# A nanobody against an archaeal hemerythrin-like protein

The surface this nanobody covered lay mostly along one helix of an archaeal hemerythrin-like domain-containing protein, where hydrocarbon side chains mingled with charged ones, and extended onto a second helix. All structures and binding outcomes here were calculated, and none was measured.

Target: MKPRDLPIKELIEKLKEEHASLPAIIDDAVITYKTGNLSGAFPVIAEVRETLSQHIIDEESVLLKLLIEKIGKEASEPYIKILQEHTKIMKLVEQSVESTYTGWTETEPNLNLLKETLAQHHKQEEDELFPKVLSLL

Starting nanobody: QVQLVESGGGLVQAGDSLRLSCAASGRTVSFGTMGWFRQAPGKERERVASINESGSYTDYADSVKGRFTISRDNAKRTLYLQMNTLKPEDTAVYYCAALDPDWDVYWGQGTQVTVSS

Here is the predicted structure of the unmutated complex.
């Protein structure tokens, strides 16, 4: 999977849009399942994984690269730390997808933890990472 | 208790437009994500459109993209679905649904939309 080829300012706007859409996509899966449409909920959960995978690649391959080029590795450490949370997030995503094969009882708690984790993580990116990147353009 | 009540359904011809409304009544509950679902006879219920609390995110089933528009008015506690260029395959009972912060789902009773060719 390759980073999206967008100007960095436009890329950041797209990433912010995805911060709003990801929790809504998770809610869509929950509503769809609770309406009794199990077969409809699984593709929605897969959309969460696909969206997050692309989102993370963009942040790590484009935004972090720019930071290190502009301010060096040591000054970038607070932002590297934020992005290191991606390992935990992707593990939660994979657990959420995997649990669809074992049933919704395990899937719902995994999605809840993922949504809470994303909310805190995305707030840090919007408060700290994105403004710093924009200031270096 | 909280109730969601759909309205605006009916019998129309292909190409016509309809606007569905879903009004919340009773005890005030903070709704996050809301959505429209539909079920035709003999088919699974399917998601038609969804909208987050602020209205900043919307999503649509491929079959309705470009024809339907979801919106909400949080002050009136009302969800809308504008349905343009209706087709016979849009014939279904349309339901609205809402999630509260605990992921409890609230449902309407449904409103019938019938599109004749």
């Amino acid at each position: 999977m390759k980073p999206r080829d967008l100007p960095i300012k436009e890329l950041i706007e797209k990433l912010k849009e995805e911060h709003a859409s990801l929790p809504a996509i998770i809610d869509d899966a929950v509503i769809t399942y609770k309406t009794g449409n199990l077969s409809g909920a699984f593709p929605v959960i897969a959309e969460v994984r696909e969206t997050l995978s692309q989102h993370i690649i963009d942040e790590e391959s484009v935004l972090l690269k720019l930071l290190i080029e502009k301010i060096g590795k040591e000054a970038s450490e607070p932002y590297i730390k934020i992005l290191q949370e991606h390992t935990k997030i992707m593990k939660l995503v994979e657990q959420s997808v995997e649990s669809t094969y074992t049933g919704w009882t395990e899937t719902e708690p995994n999605l809840n933890l993922l949504k809470e984790t994303l909310a805190q993580h995305h707030k840090q990116e919007e408060d700290e990472l994105f403004p710093k990147v924009l200031s270096l353009l | 208790q909280v109730q969601l009540v759909e309205s605006g359904g009916g019998l129309v011809q292909a190409g016509d437009s309809l606007r569905l409304s879903c009004a919340a009544s009773g005890r005030t509950v903070s709704f996050g994500t809301m959505g429209w679902f539909r079920q035709a006879p003999g088919k699974e219920r399917e998601r038609v459109a969804s909208i987050n609390e602020s209205g900043s995110y919307t999503d649509y089933a491929d079959s309705v993209k470009g024809r339907f528009t979801i919106s909400r008015d949080n002050a009136k506690r009302t969800l809308y679905l504008q349905m343009n260029t209706l087709k016979p395959e849009d014939t279904a009972v349309y339901y609205c649904a809402a999630l509260d912060p605990d992921w409890d789902v609230y449902w309407g009773q449904g409103t019938q939309v019938t599109v004749s060719s």

Numbering runs sequentially along each chain, without an antibody scheme. Each round edited the template, the best nanobody so far, and was compared with it.

## Round 1

The edits were tyrosine 57 to aspartate and valine 105 to arginine. Tyr57, in CDR2, lay against target Ser21, Ala24 and Ile25; Val105, in CDR3, met target Lys34. Predicted affinity fell sharply, and no reliable binding orientation emerged. Both new charges may have been unwelcome, with aspartate facing hydrocarbon and arginine facing lysine.

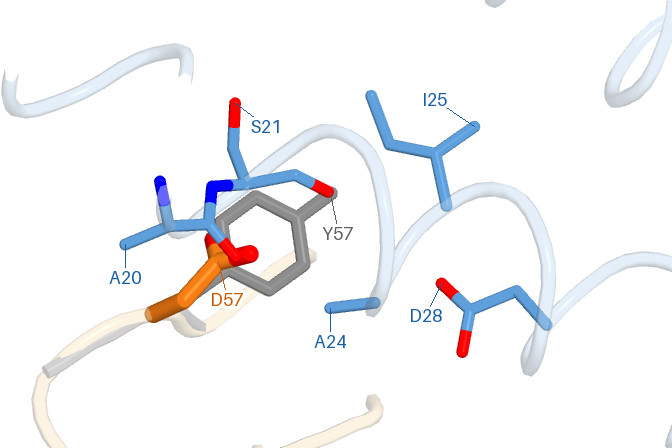
Tyrosine 57 to aspartate, overlaid on the template's pose near target Ala24 and Ile25, with the old side chain gray, the new orange and the target blue. Only one of the repeated predictions is pictured each time, with dashes for its possible hydrogen bonds; the discussion ignores those that don't recur across predictions.

## Round 2

Next came serine 56 to alanine and valine 105 to glycine, at residues that grazed target Ala20 and rested on target Lys34, respectively. Predicted affinity hardly moved, and the template stayed. Neither replacement kept a steady contact, suggesting that the originals contributed little.

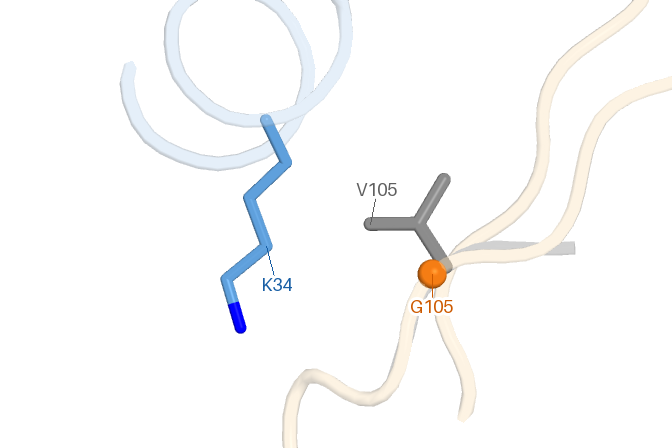
Valine 105 to glycine, beside target Lys34.

## Round 3

This round paired asparagine 52 to valine with tyrosine 57 to tryptophan. Both CDR2 residues touched target Ala24, and Tyr57 also covered target Ser21 and Ile25. The variant was a poorer predicted binder. Its new side chains touched the same residues, so the contacts left the loss unexplained.

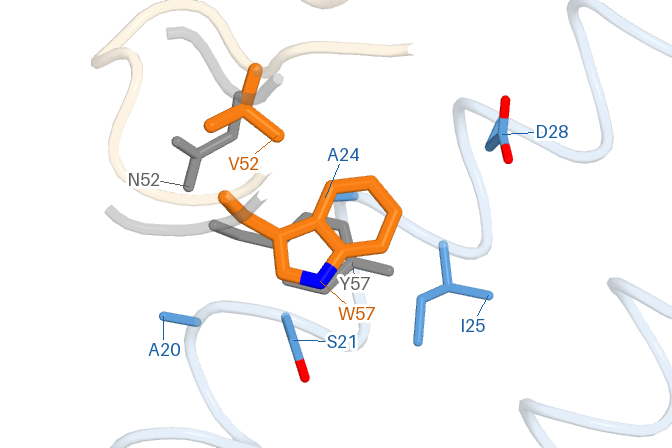
Asparagine 52 to valine and tyrosine 57 to tryptophan, near target Ser21, Ala24 and Ile25.

## Round 4

The lone edit was glycine 32 to serine, at a CDR1 position with no lasting target contact. Predicted affinity rose, and this became the template. Ser32 only brushed target Asp27; its hydroxyl may have suited that carboxylate, or replacing glycine may have steadied the loop.

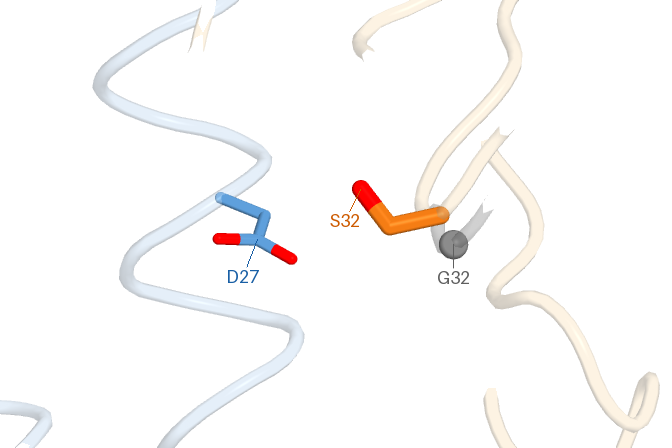
Glycine 32 to serine, beside target Asp27.

## Round 5

Serine 32 to asparagine accompanied alanine 98 to tyrosine in CDR3. The originals lightly touched target Asp27 and Ile31, respectively. The modelled interaction got much weaker. Asn32 still grazed Asp27, but Tyr98 made no steady contact and the nanobody's Phe37 left target Thr35. The bulky ring may have disturbed neighboring packing.

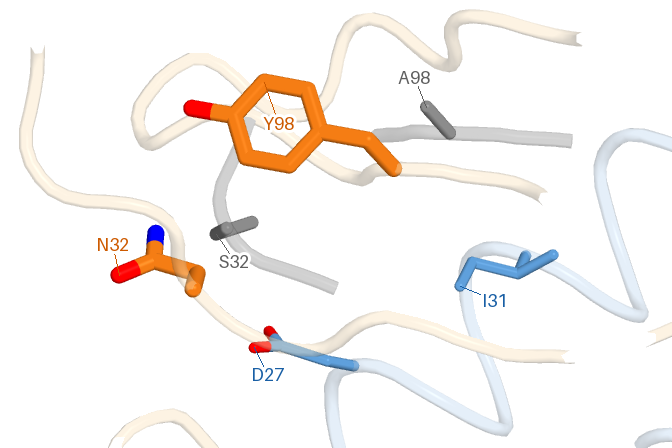
Serine 32 to asparagine and alanine 98 to tyrosine, near target Asp27 and Ile31.

## Round 6

Here the edits were tyrosine 57 to phenylalanine and aspartate 104 to serine. Tyr57 covered target Ser21, Ala24 and Ile25, while Asp104 skimmed target Lys34. The pair was inferior by the score. Phe57 retained only Ser21, and Ser104 had no stable partner. Losing either the ring's hydroxyl or the charge near lysine could have mattered.

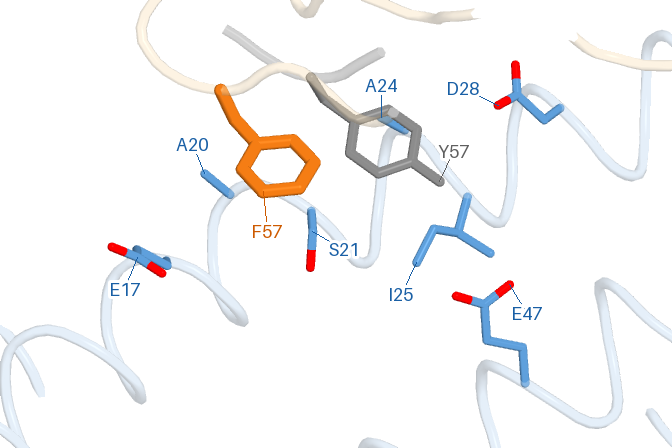
Tyrosine 57 to phenylalanine, near target Ser21, Ala24 and Ile25.

## Round 7

CDR3 received leucine 99 to methionine and tryptophan 103 to isoleucine. Leu99 rested on target Asp27, Val30 and Ile31. Trp103 touched target Ile26, Val30, Glu108, Leu111 and Asn112, and hydrogen-bonded to Asp27 and, through backbone, Lys34. Predicted affinity fell. Met99 kept leucine's partners, but Ile103 retained only Val30, Asn112 and the backbone bond. It probably lacked the reach to span both helices, and its side chain could not hydrogen-bond.

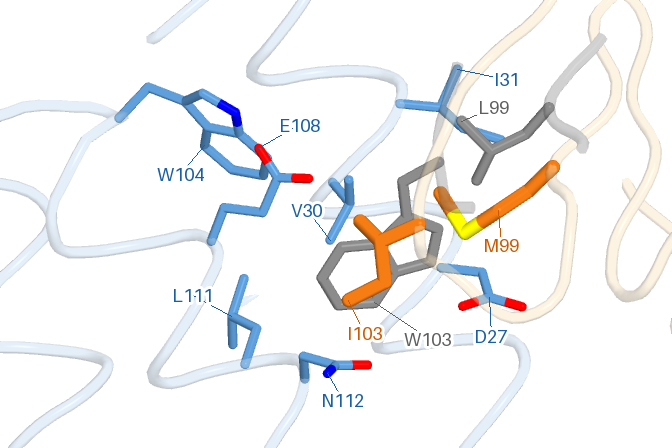
Leucine 99 to methionine and tryptophan 103 to isoleucine, near target Asp27, Val30 and Leu111.

## Round 8

Serine 32 to phenylalanine was combined with glycine 35 to arginine, at CDR1 positions just touching target Asp27 and Ile31, respectively. The result was expected to be a much weaker binder. Arg35 gained a salt bridge to target Asp28 and a hydrogen bond to the target's Ala24 backbone, but Phe32 had no steady contact and the nanobody shifted. The added bulk probably did not fit.

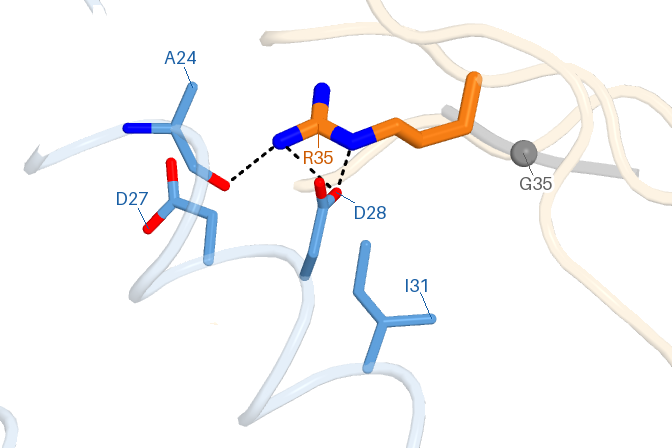
Glycine 35 to arginine, near target Ala24, Asp28 and Ile31.

## Round 9

The edits were serine 32 to threonine and threonine 33 to methionine. Ser32 grazed target Asp27, and Thr33 hydrogen-bonded to it. The modelled interaction got stronger, so both edits entered the template. Thr32 took over the hydrogen bond, Met33 stretched across target Ala24, Asp27, Asp28 and Ile31, and the nanobody's Tyr57 gained a hydrogen bond to Asp28. The pair apparently covered more helix while keeping Asp27 satisfied.

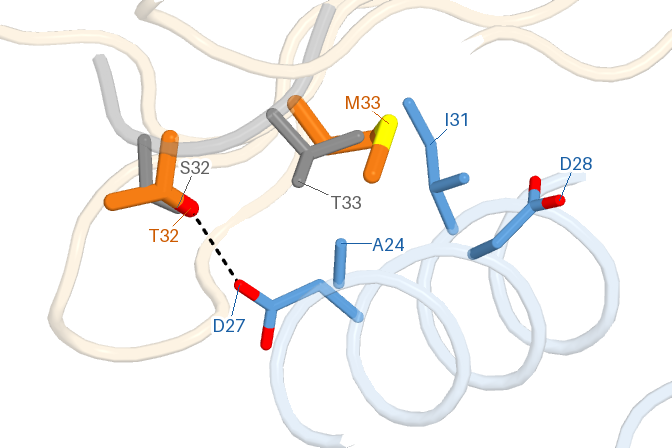
Serine 32 to threonine and threonine 33 to methionine, near target Ala24, Asp27, Asp28 and Ile31.

## Round 10

Threonine 32 to serine came with valine 105 to histidine. Thr32 hydrogen-bonded to target Asp27, and Val105 leaned on target Lys34. This was a better predicted binder and became the template. Ser32 kept the bond, while His105 touched Lys34 and hydrogen-bonded to target Thr35. The nanobody's framework Glu44 also bonded to target Asn37. These added polar contacts plausibly explained the gain.

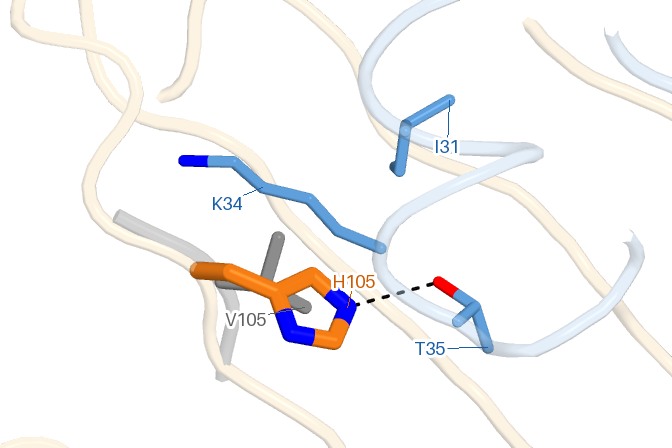
Valine 105 to histidine, near target Lys34 and Thr35.

## Round 11

The next edits were alanine 98 to threonine and histidine 105 to glutamate. Ala98 skimmed target Ile31; His105 engaged target Lys34 and Thr35. Predicted affinity dropped steeply, leaving no dependable placement. Glutamate might have complemented lysine, but crowding at 98 or loss of the histidine ring may have outweighed that.

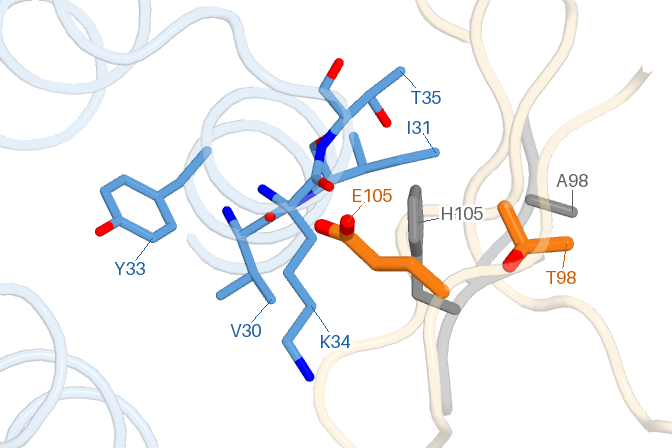
Alanine 98 to threonine and histidine 105 to glutamate, overlaid on the template's pose near target Ile31, Lys34 and Thr35.

## Round 12

Asparagine 52 to tyrosine was tested alone, at a residue now only brushing target Ala24. The variant was far inferior by the score, and its position on the target was uncertain. Despite its light contact, asparagine may have fitted a tight space or supported CDR2's shape.

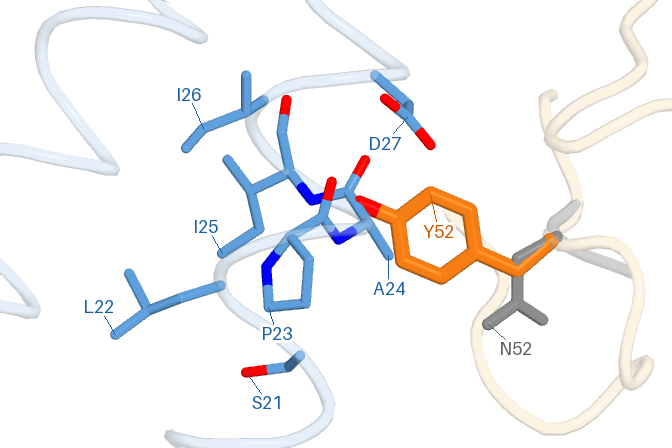
Asparagine 52 to tyrosine, overlaid on the template's pose near target Ala24.

## Round 13

Asparagine 52 to serine was joined by tryptophan 103 to tyrosine. Asn52 grazed target Ala24, while Trp103 bridged both helices and hydrogen-bonded to target Asp27. The modelled interaction got far weaker, with no trustworthy arrangement. Tyrosine may have been unable to reproduce tryptophan's fit, although the serine could share the blame.

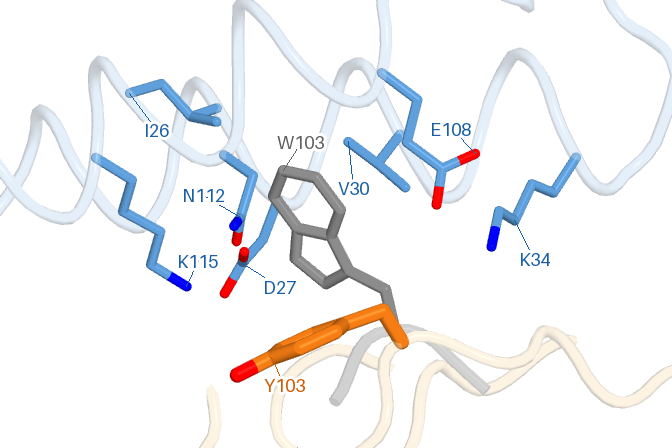
Tryptophan 103 to tyrosine, overlaid on the template's pose near target Asp27, Val30 and Asn112.

## Round 14

Serine 32 to phenylalanine was now tried by itself, replacing a hydrogen-bond partner of target Asp27. Predicted affinity plunged, and the complex could not be modelled confidently. A large nonpolar ring presumably suited the carboxylate poorly, which could also help explain round 8.

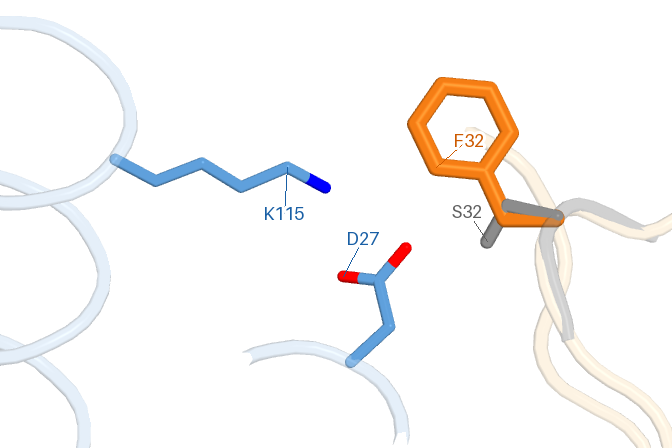
Serine 32 to phenylalanine, overlaid on the template's pose near target Asp27 and Lys115.

## Round 15

The edits were aspartate 59 to arginine and leucine 99 to isoleucine. Asp59, in CDR2, sat near the like charges of target Asp28 and Glu47; Leu99 covered target Asp27, Val30 and Ile31. The variant was expected to be a stronger binder and became the template. Arg59 formed a salt bridge with Glu47 and Ile99 kept leucine's partners, though the nanobody's Ser32 lost its hydrogen bond. Turning repulsion into attraction was the likelier cause, but it was not tested separately.

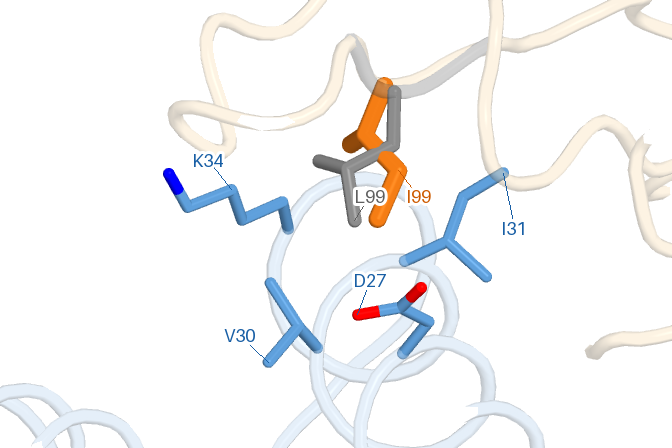
Leucine 99 to isoleucine, near target Asp27, Val30 and Ile31.

## Round 16

CDR1 took serine 32 to threonine and methionine 34 to alanine, at residues lightly touching target Asp27 and Ile31, respectively. Predicted affinity was essentially unchanged, and the template stood. Thr32 hydrogen-bonded to Asp27 and Ala34 still grazed Ile31, so an extra bond did not guarantee a gain.

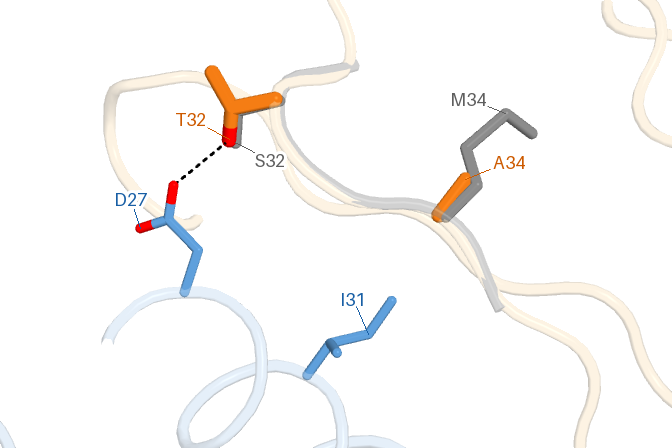
Serine 32 to threonine and methionine 34 to alanine, near target Asp27 and Ile31.

## Round 17

Asparagine 52 to phenylalanine was paired with tyrosine 57 to phenylalanine. Asn52 skimmed target Ala24; Tyr57 lay on target Ala24, Ile25 and Asp28, hydrogen-bonding to the last. This was a far poorer predicted binder, without a convincing orientation. A ring at 52 echoed round 12, and Phe57 lacked the bonding hydroxyl.

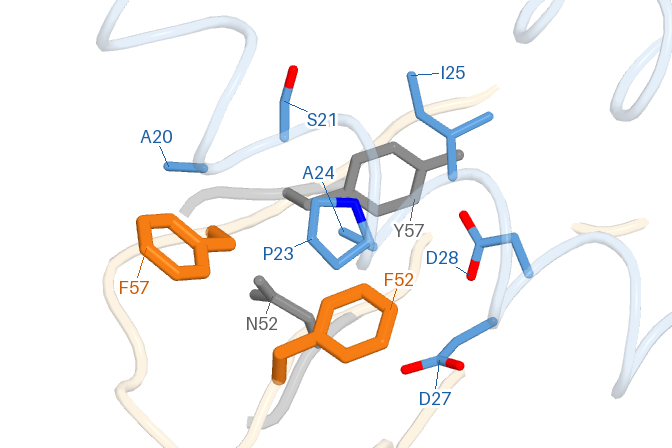
Asparagine 52 and tyrosine 57 to phenylalanine, overlaid on the template's pose near target Ala24, Ile25 and Asp28.

## Round 18

Tyrosine 57 to threonine came with alanine 97 to valine. Tyr57 engaged target Ala24, Ile25 and Asp28, and Ala97, in CDR3, met target Ile31 and Thr35. Predicted affinity fell heavily. Val97 kept both partners, whereas Thr57 retained only Ala24, probably being too short to reach the others.

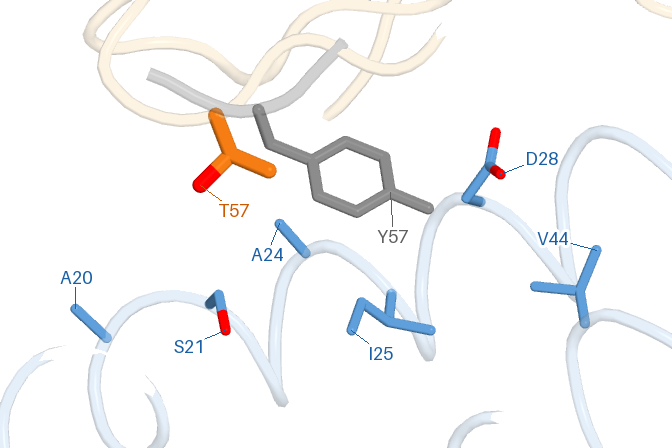
Tyrosine 57 to threonine, near target Ala24, Ile25 and Asp28.

## What this target wants

The best design came from round 15 and was a far better predicted binder than the start, with a confidently modelled interface. It carried Ser32, Met33, Arg59, Ile99 and His105.

Final nanobody: QVQLVESGGGLVQAGDSLRLSCAASGRTVSFSMMGWFRQAPGKERERVASINESGSYTRYADSVKGRFTISRDNAKRTLYLQMNTLKPEDTAVYYCAAIDPDWDHYWGQGTQVTVSS

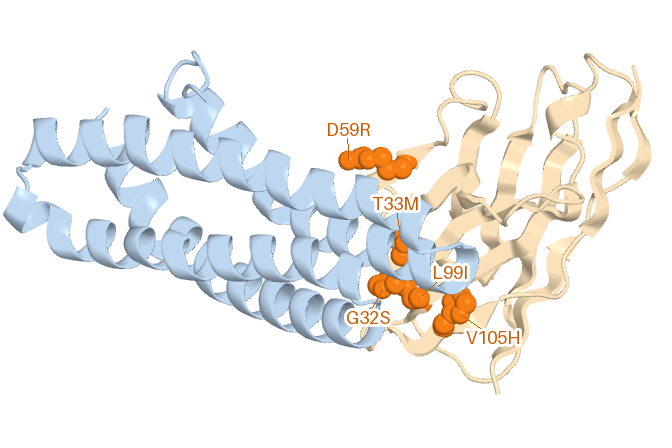
The final complex, with the target pale blue, the nanobody pale orange and changed side chains as orange spheres.

The predictions favored nonpolar cover for target Ala24, Val30 and Ile31, supplied by the nanobody's Met33, Phe37 and Ile99, with Trp103 reaching the second helix. They also favored partners for the target's acids: the nanobody's Trp103 for Asp27, its Arg47, Ser50 and Tyr57 for Asp28, and its Arg59 for Glu47. A small hydroxyl side chain suited nanobody position 32, and histidine at 105 offered a polar ring to target Thr35.

On the nanobody, the predictions argued most directly against large rings at 32 and 52. Paired edits also cautioned against enlarging Gly35 or Ala98, replacing Tyr57 or Trp103, and keeping a negative charge at 59.